# Fitting a nanobody to a YlxP-like protein

How does a binder grip a surface where greasy side chains sit among charged ones? This site on a YlxP-like protein from Bacillota sets a helix rich in arginine and glutamate beside a strand carrying methionine, isoleucine and leucine. A partner must cover the nonpolar parts without leaving buried polar groups unpaired.

Target sequence: MYVGVQEVTGRVIGSSSLKDKRRVIQSGLTRIKNKFNLSVAEVGHQDDRQWTTLAMAGVGSDKSIVEKELRGALRLLEETDGLMILDTDVTFV

Starting nanobody: AVQLQASGGGFVQPGGSLRLSCAASGFTVSDFSIGWFRQAPGKEREFVSAISAWRGKTYYADSVKGRFTISRDNSKNTVYLQMNSLRAEDTATYYCAALDLFAGSGRGIYNYWGQGTQVTVSS

A model of the two together, with the target as the first chain:
């Protein structure tokens, strides 16, 4: 059994309000939920107008399949308008 | 090895222009997010501009928006920062940095950093 956890540090550039940031973030998270079998959430900087920490987790019997899903989620986040990804981190537990 | 070389700095009068280059080796520049950061003596390093991996989305700090333009030339494996309408406040050492989204640092910052190039805006 493999459990992969991915953390993403980002900024929503050009945001004028916390509501604008949250809209951008929710759009990205919803797209991930719709395409991948991953649990996703904003886990840090929730009250910051620009900064965000997103986390996602997948489980499977094959490590490479979990890795593919986590990488696919990163590609979707990179496609989210206004979200600049600054760092990523992947850990298997 | 992933390497970045920033160049194109110099002395310029206020209102002048410079173009910085960030030449990449050991990786394909469009596979990484590339950013420009600057640091003046005694100040914290600050974000200037970035171009995202793959689709090449562009981002700018408010202080440079409308004056600076980031671009990527895949045939030369190089990212550029065109700096127009330069001001004394733009005086700093400019660094380019790269993020491999699939193998990030885990420290909240880009993984690879080049040596800086000096930009001095003075009469």
């Amino acid at each position: 059994m493999y459990v992969g956890v991915q953390e993403v540090t980002g900024r929503v550039i050009g945001s004028s309000s916390l509501k604008d940031k949250r809209r951008v973030i929710q759009s990205g998270l919803t797209r991930i939920k719709n395409k991948f079998n991953l649990s996703v959430a904003e886990v840090g900087h929730q009250d910051d107008r620009q900064w965000t920490t997103l986390a996602m987790a997948g489980v499977g019997s094959d490590k490479s399949i979990v890795e593919k899903e986590l990488r696919g989620a990163l590609r979707l986040l990179e496609e989210t308008d206004g979200l600049m990804i600054l760092d990523t981190d992947v850990t298997f537990v | 090895a992933v390497q970045l070389q920033a160049s194109g700095g110099g002395f310029v009068q206020p209102g002048g222009s410079l173009r910085l280059s960030c030449a990449a080796s050991g990786f394909t520049v469009s596979d990484f997010s590339i950013g420009w950061f600057r640091q003046a003596p005694g100040k914290e390093r600050e974000f200037v501009s970035a171009i995202s991996a793959w689709r090449g989305k562009t981002y700018y700090a408010d202080s440079v928006k409308g004056r600076f333009t980031i671009s990527r030339d895949n045939s030369k494996n190089t990212v550029y920062l065109q700096m127009n309408s330069l001001r004394a406040e733009d005086t700093a050492t400019y660094y380019c940095a790269a993020l491999d989204l699939f193998a990030g640092s885990g420290r909240g910052i880009y993984n690879y950093w080049g040596q800086g190039t000096q930009v001095t805006v003075s009469s």

All structures and binding changes here come from computer prediction, not measurement. Each candidate makes one swap in the parent, the best design so far. Residues are numbered sequentially along each chain, not by an antibody scheme.

## 1. Candidate A50V

Q: Is binding to the target enhanced by A50V?

A: No, predicted binding is greatly diminished. Ala50 in CDR2 only grazes the target's Met84, and with valine the complex has no reliable placement. That slight contact does not explain so large a loss.

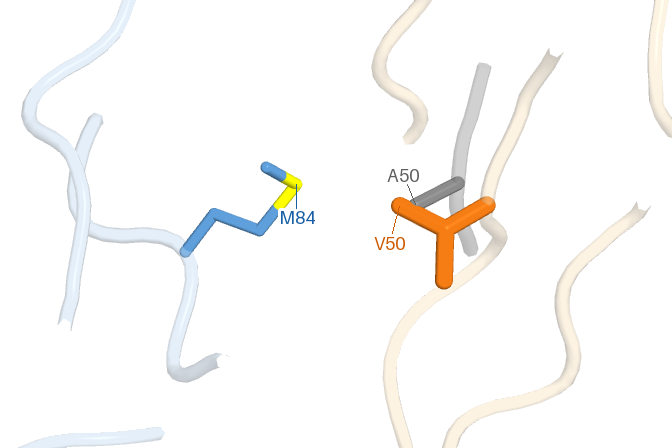
A50V beside target Met84, with the old side chain gray, the new one orange and target residues blue. Only one of the repeated predictions is pictured each time, with dashes for its possible hydrogen bonds; some don't hold up in repeat predictions, and the text doesn't count them.

## 2. Candidate S52F

Q: Would S52F be a gain or a loss for binding?

A: A large predicted loss. Ser52 in CDR2 rests against Glu78 of the target helix. Phenylalanine yields no dependable pose, probably because its ring needs more room than this spot offers.

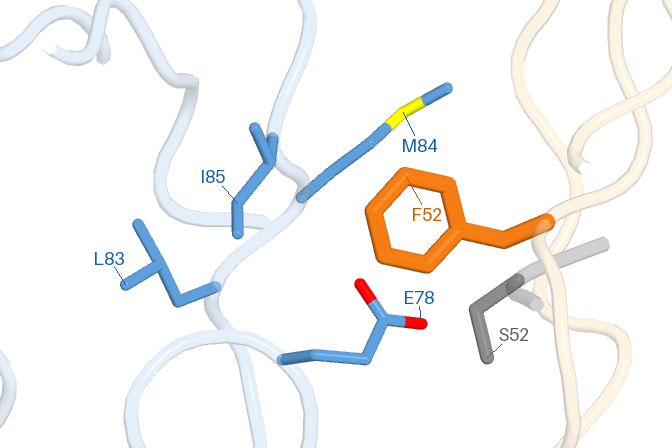
S52F near target Glu78, Leu83, Met84 and Ile85.

## 3. Candidate I109S

Q: Does the I109S candidate lose affinity?

A: Yes, much predicted affinity is lost. Ile109 in CDR3 merely brushes the target's Leu86 and Asp87, yet serine leaves the docking uncertain. Isoleucine may support the shape of its own loop.

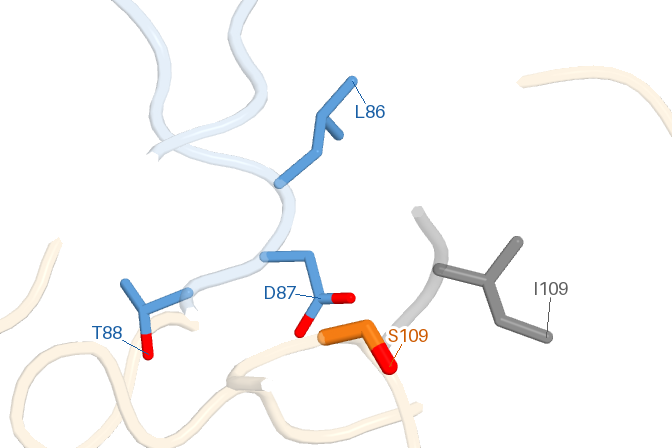
I109S overlaid on the parent's pose, near target Leu86, Asp87 and Thr88.

## 4. Candidate S52R

Q: Does S52R enhance binding?

A: No, modelled binding is sharply diminished. Arginine could in principle pair with the target's Glu78, which serine touches, but no convincing complex forms. Bulk seems to outweigh complementary charge.

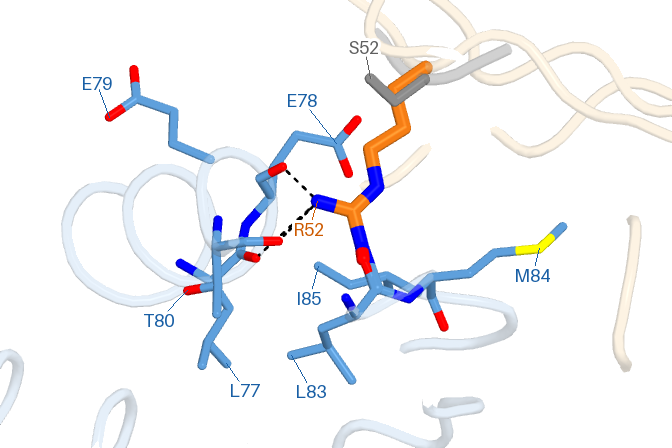
S52R among target residues including Glu78, Glu79 and Met84.

## 5. Candidate S52A

Q: Would S52A be a gain or a loss?

A: A predicted gain, and this candidate becomes the parent. Alanine keeps the contact with target Glu78 while shedding a hydroxyl that may be costly to bury. Nearby, the binder's Lys57 trades hydrogen bonds to the backbone of target Glu78 and Thr80 for a salt bridge with Asp81, which may also contribute.

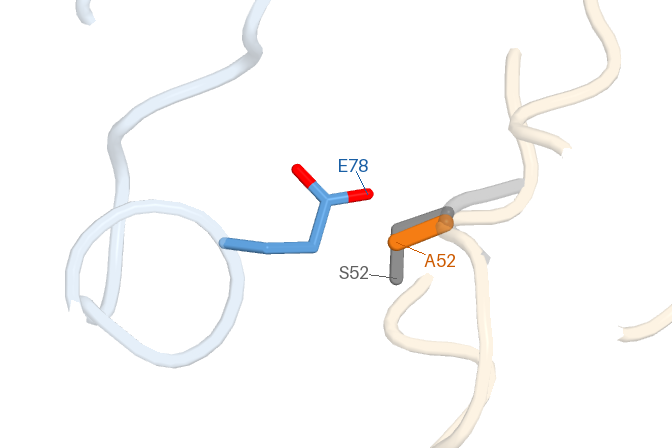
S52A against target Glu78.

## 6. Candidate R55N

Q: Does the R55N candidate lose affinity?

A: Yes, computed affinity falls steeply. In the parent, Arg55 of CDR2 lies against the target's Glu79 and forms a salt bridge with it. Short, neutral asparagine gives no trustworthy pose, suggesting that reach and positive charge matter here.

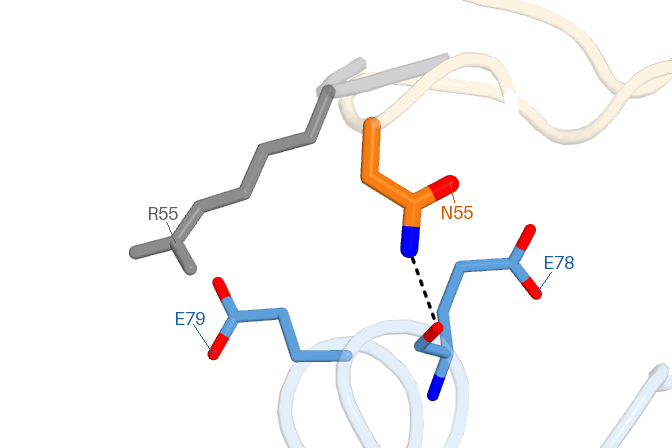
R55N beside target Glu78 and Glu79.

## 7. Candidate W54N

Q: Is binding enhanced by W54N?

A: No, it is predicted to be much weaker. Trp54 in CDR2 covers the target's Arg75 and Glu78. Asparagine leaves the placement unresolved, probably because a small amide cannot replace a broad ring lying across those long side chains.

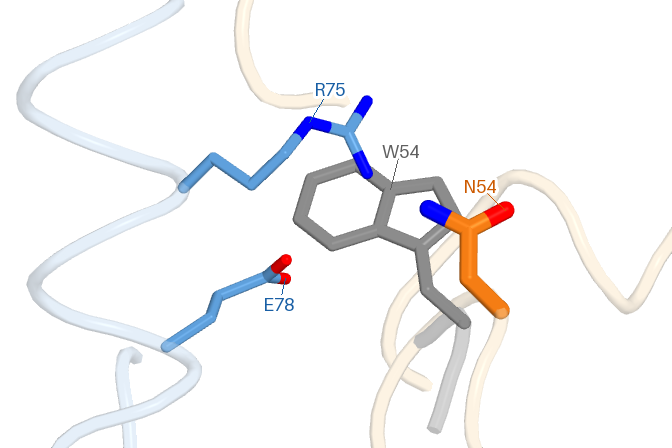
W54N beside target Arg75 and Glu78.

## 8. Candidate L101I

Q: Is L101I a gain or a loss for binding?

A: A heavy predicted loss. Leu101 in CDR3 nestles against target Glu78 and Ile85, while its backbone hydrogen-bonds to Thr88. Isoleucine is the same size but branches nearer the backbone, and the lack of a reliable pose suggests that shape matters.

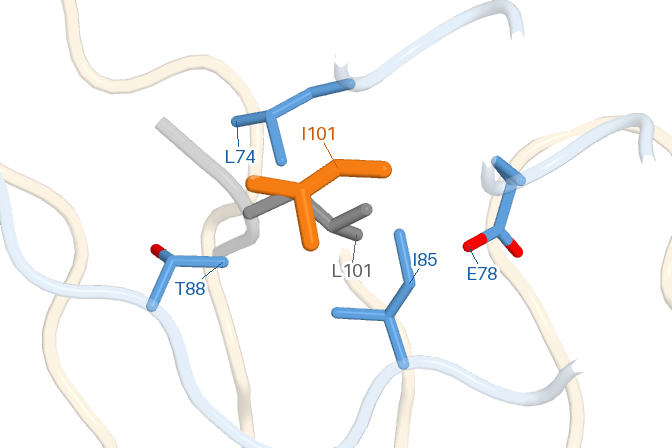
L101I among target Leu74, Glu78, Ile85 and Thr88.

## 9. Candidate Y110F

Q: Does the Y110F candidate lose affinity?

A: No, it gains predicted affinity, and Y110F joins S52A in the parent. At this CDR3 position, both residues lean on the target's Leu86 and share a backbone hydrogen bond with it. The unchanged contacts do not explain the gain, though a ring without a hydroxyl may better suit its nonpolar neighbor.

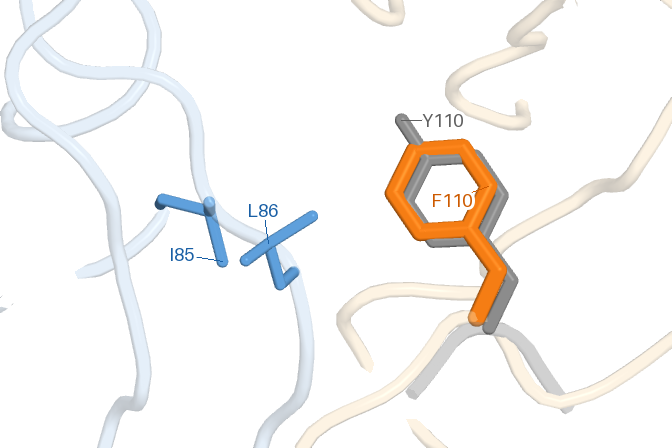
Y110F beside target Ile85 and Leu86.

## 10. Candidate F102Y

Q: Is binding enhanced by F102Y?

A: No, expected binding is greatly diminished. Phe102 in CDR3 sits against Arg71, Leu74 and Arg75 of the target helix. Tyrosine gives no credible docking, perhaps because its hydroxyl finds neither room nor a partner.

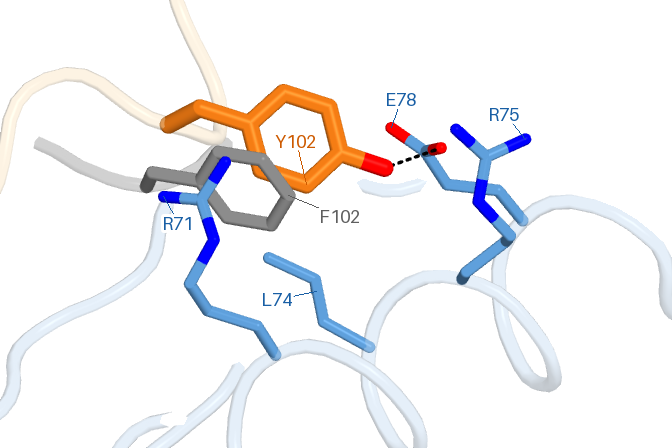
F102Y near target Arg71, Leu74, Arg75 and Glu78.

## 11. Candidate F102R

Q: Would F102R be a gain or a loss?

A: A large modelled loss, with no settled pose. The swap removes the ring from target Leu74 and would bring positive charge near Arg71 and Arg75, so poorer packing and repulsion are both plausible causes.

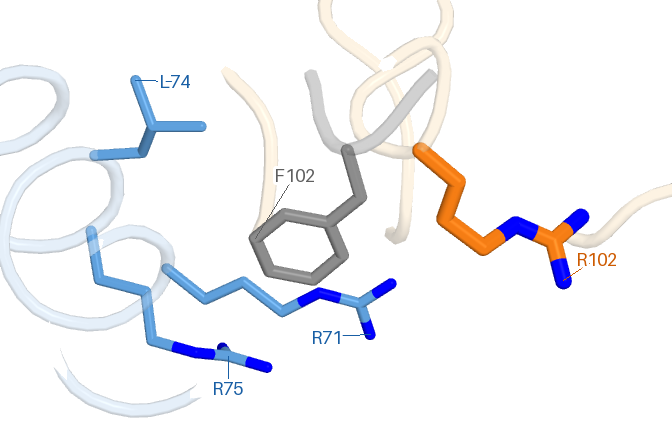
F102R overlaid on the parent's pose, near target Arg71, Leu74 and Arg75.

## 12. Candidate G106H

Q: Does G106H cost affinity?

A: Yes, predicted affinity drops sharply. The backbone of Gly106 in CDR3 hydrogen-bonds to target Asp87 and to the backbone of Thr88. Histidine makes the complex uncertain, so this close approach probably needs glycine's small size or flexibility.

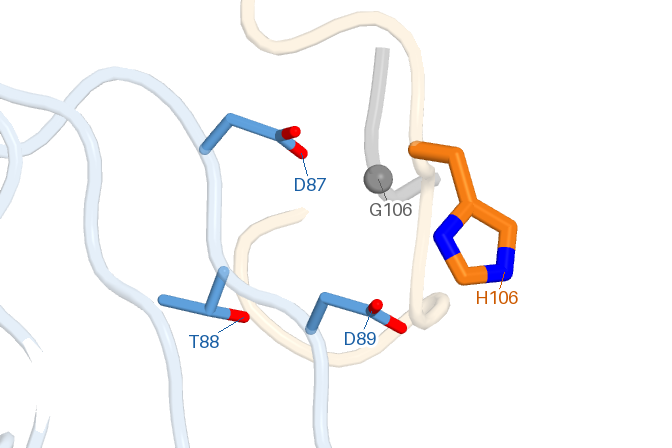
G106H beside target Asp87, Thr88 and Asp89.

## 13. Candidate L101W

Q: Does L101W enhance binding?

A: No, computed binding is far weaker. Leucine's fit against target Glu78 and Ile85 gives way to an unreliable pose. Tryptophan is probably too large, and together with isoleucine it suggests that hydrophobicity alone is not enough here.

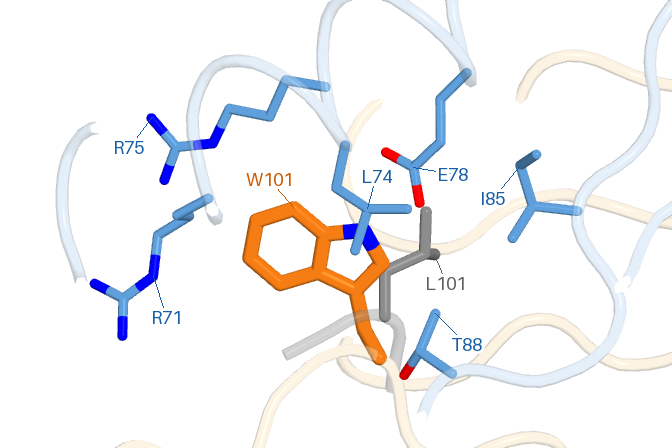
L101W among target residues including Leu74, Glu78 and Ile85.

## 14. Candidate A52L

Q: Is A52L a gain or a loss?

A: A large predicted loss. Alanine fits against the target's Glu78, whereas leucine produces no dependable complex. Aromatic, charged and aliphatic replacements have now all fared badly, which points to a size limit.

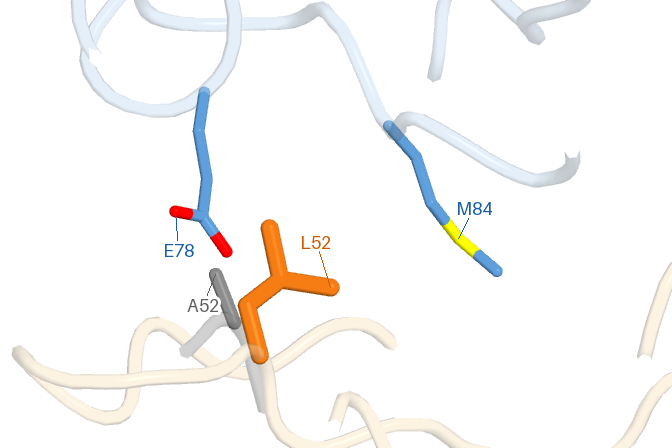
A52L near target Glu78 and Met84.

## 15. Candidate I109G

Q: Does the I109G candidate lose affinity?

A: Yes, much of its modelled affinity is lost. Glycine, like serine, leaves the pose in doubt, although Ile109 hardly meets target Leu86 and Asp87. The contacts offer little explanation, again suggesting a role in bracing CDR3.

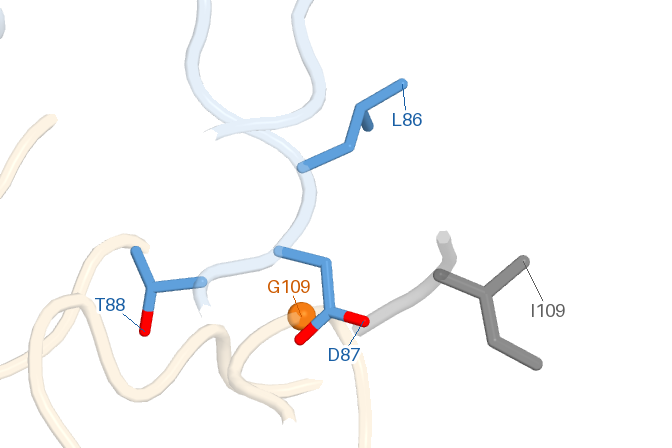
I109G overlaid on the parent's pose, near target Leu86, Asp87 and Thr88.

## 16. Candidate F102E

Q: Is binding enhanced by F102E?

A: No, predicted binding is severely diminished. Glutamate might attract the target's Arg71 and Arg75, yet no convincing pose emerges. Phenylalanine's value probably lies in nonpolar contact with target Leu74 and the arginines' carbon stems.

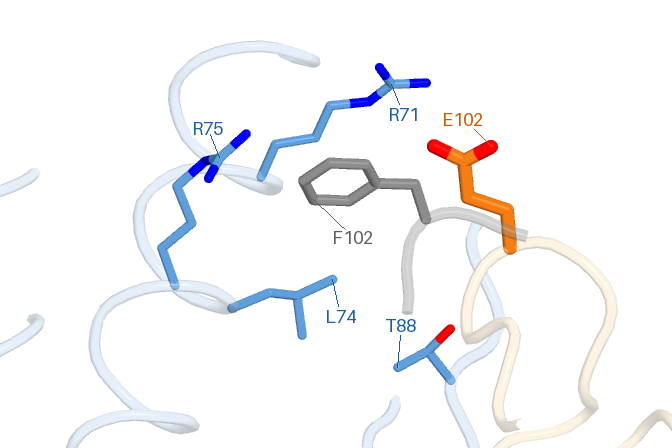
F102E overlaid on the parent's pose, near target Arg71, Leu74 and Arg75.

## 17. Candidate R107E

Q: Would R107E be a gain or a loss?

A: A large computed loss. Arg107 in CDR3 makes a backbone hydrogen bond to the target's Asp87, while glutamate loses that bond and scarcely reaches it. Repulsion between the two acids may push the loop away.

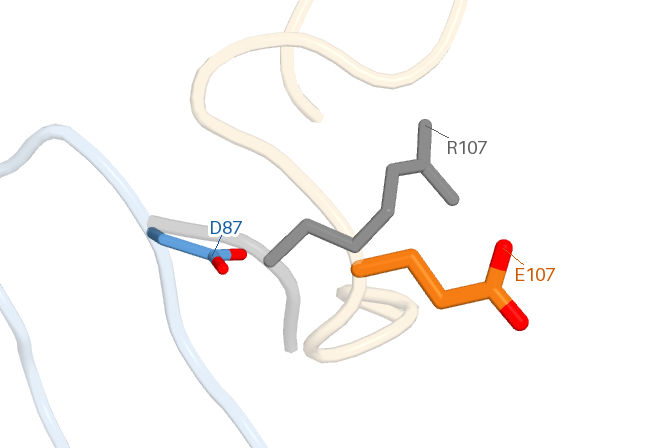
R107E beside target Asp87.

## 18. Candidate F110L

Q: Does the F110L candidate lose affinity?

A: Yes, predicted affinity falls a long way. Phe110 meets target Leu86 through both packing and a backbone hydrogen bond, but leucine yields no reliable arrangement. Since tyrosine also makes those contacts, an aromatic ring appears important.

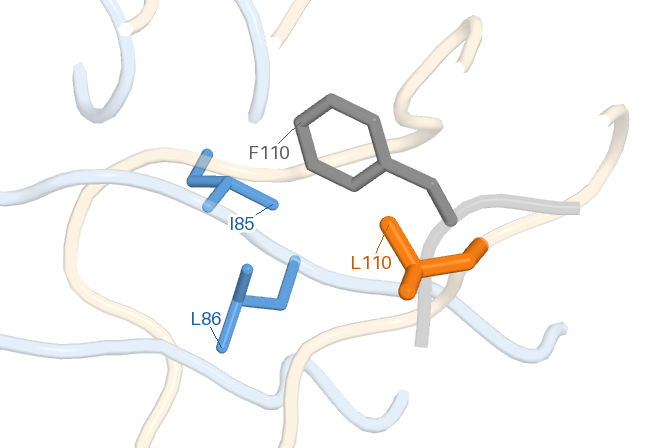
F110L overlaid on the parent's pose, near target Ile85 and Leu86.

## 19. Candidate A50V

Q: Is binding enhanced by A50V in the parent carrying S52A and Y110F?

A: Yes, predicted binding is enhanced, and the swap is kept. Alanine only skims the target's Met84, while valine packs against it, plausibly filling a nonpolar gap. The same swap fares badly in candidate 1, so its effect depends on its surroundings. Nearby Ala52 may help the binder accommodate it, but no candidate separates that influence from Phe110's.

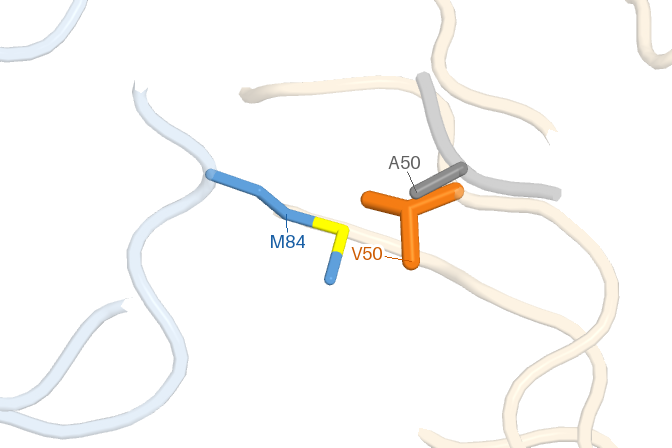
A50V beside target Met84.

## What this target wants

The best design carries A50V, S52A and Y110F, and is predicted to bind far better than the start.

Final nanobody: AVQLQASGGGFVQPGGSLRLSCAASGFTVSDFSIGWFRQAPGKEREFVSVIAAWRGKTYYADSVKGRFTISRDNSKNTVYLQMNSLRAEDTATYYCAALDLFAGSGRGIFNYWGQGTQVTVSS

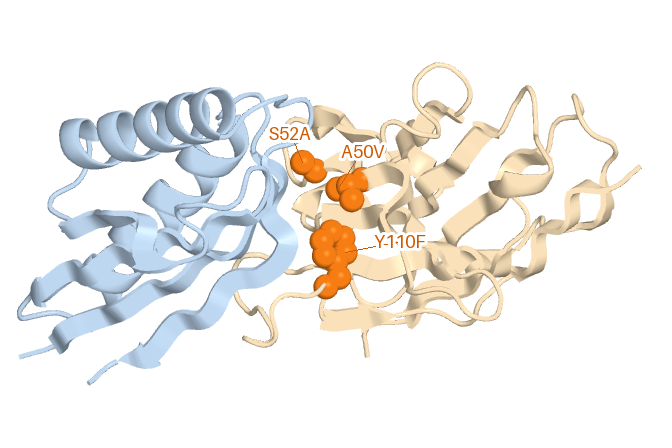
The final complex, with the target pale blue, the binder pale orange and the side chains changed by A50V, S52A and Y110F as orange spheres.

Along the target helix, the predictions favor the binder's broad Trp54, a leucine at 101 and a plain phenyl ring at 102. Long, positive side chains suit the acidic edge, with binder Arg55 beside target Glu79 and binder Lys57 paired with target Asp81.

Along the strand, they favor nonpolar cover and backbone hydrogen bonds. The binder's Phe47, Tyr59 and Val50 gather on target Met84, although valine helps only in the parent with Ala52 and Phe110. The binder's Leu99 and Phe110 cover target Leu86, and its residues 104 to 108 hydrogen-bond to target Asp87 and Thr88. This loop does best keeping Gly106, Arg107 and Ile109.

In the binder, the predictions disfavor bulk at 52 or 106, a short amide at 54 or 55, altered shape at 101, polar groups at 102, an acid at 107, a small residue at 109 and loss of the ring at 110. Even beside the target's charged residues, they favor a good fit over simply adding the opposite charge.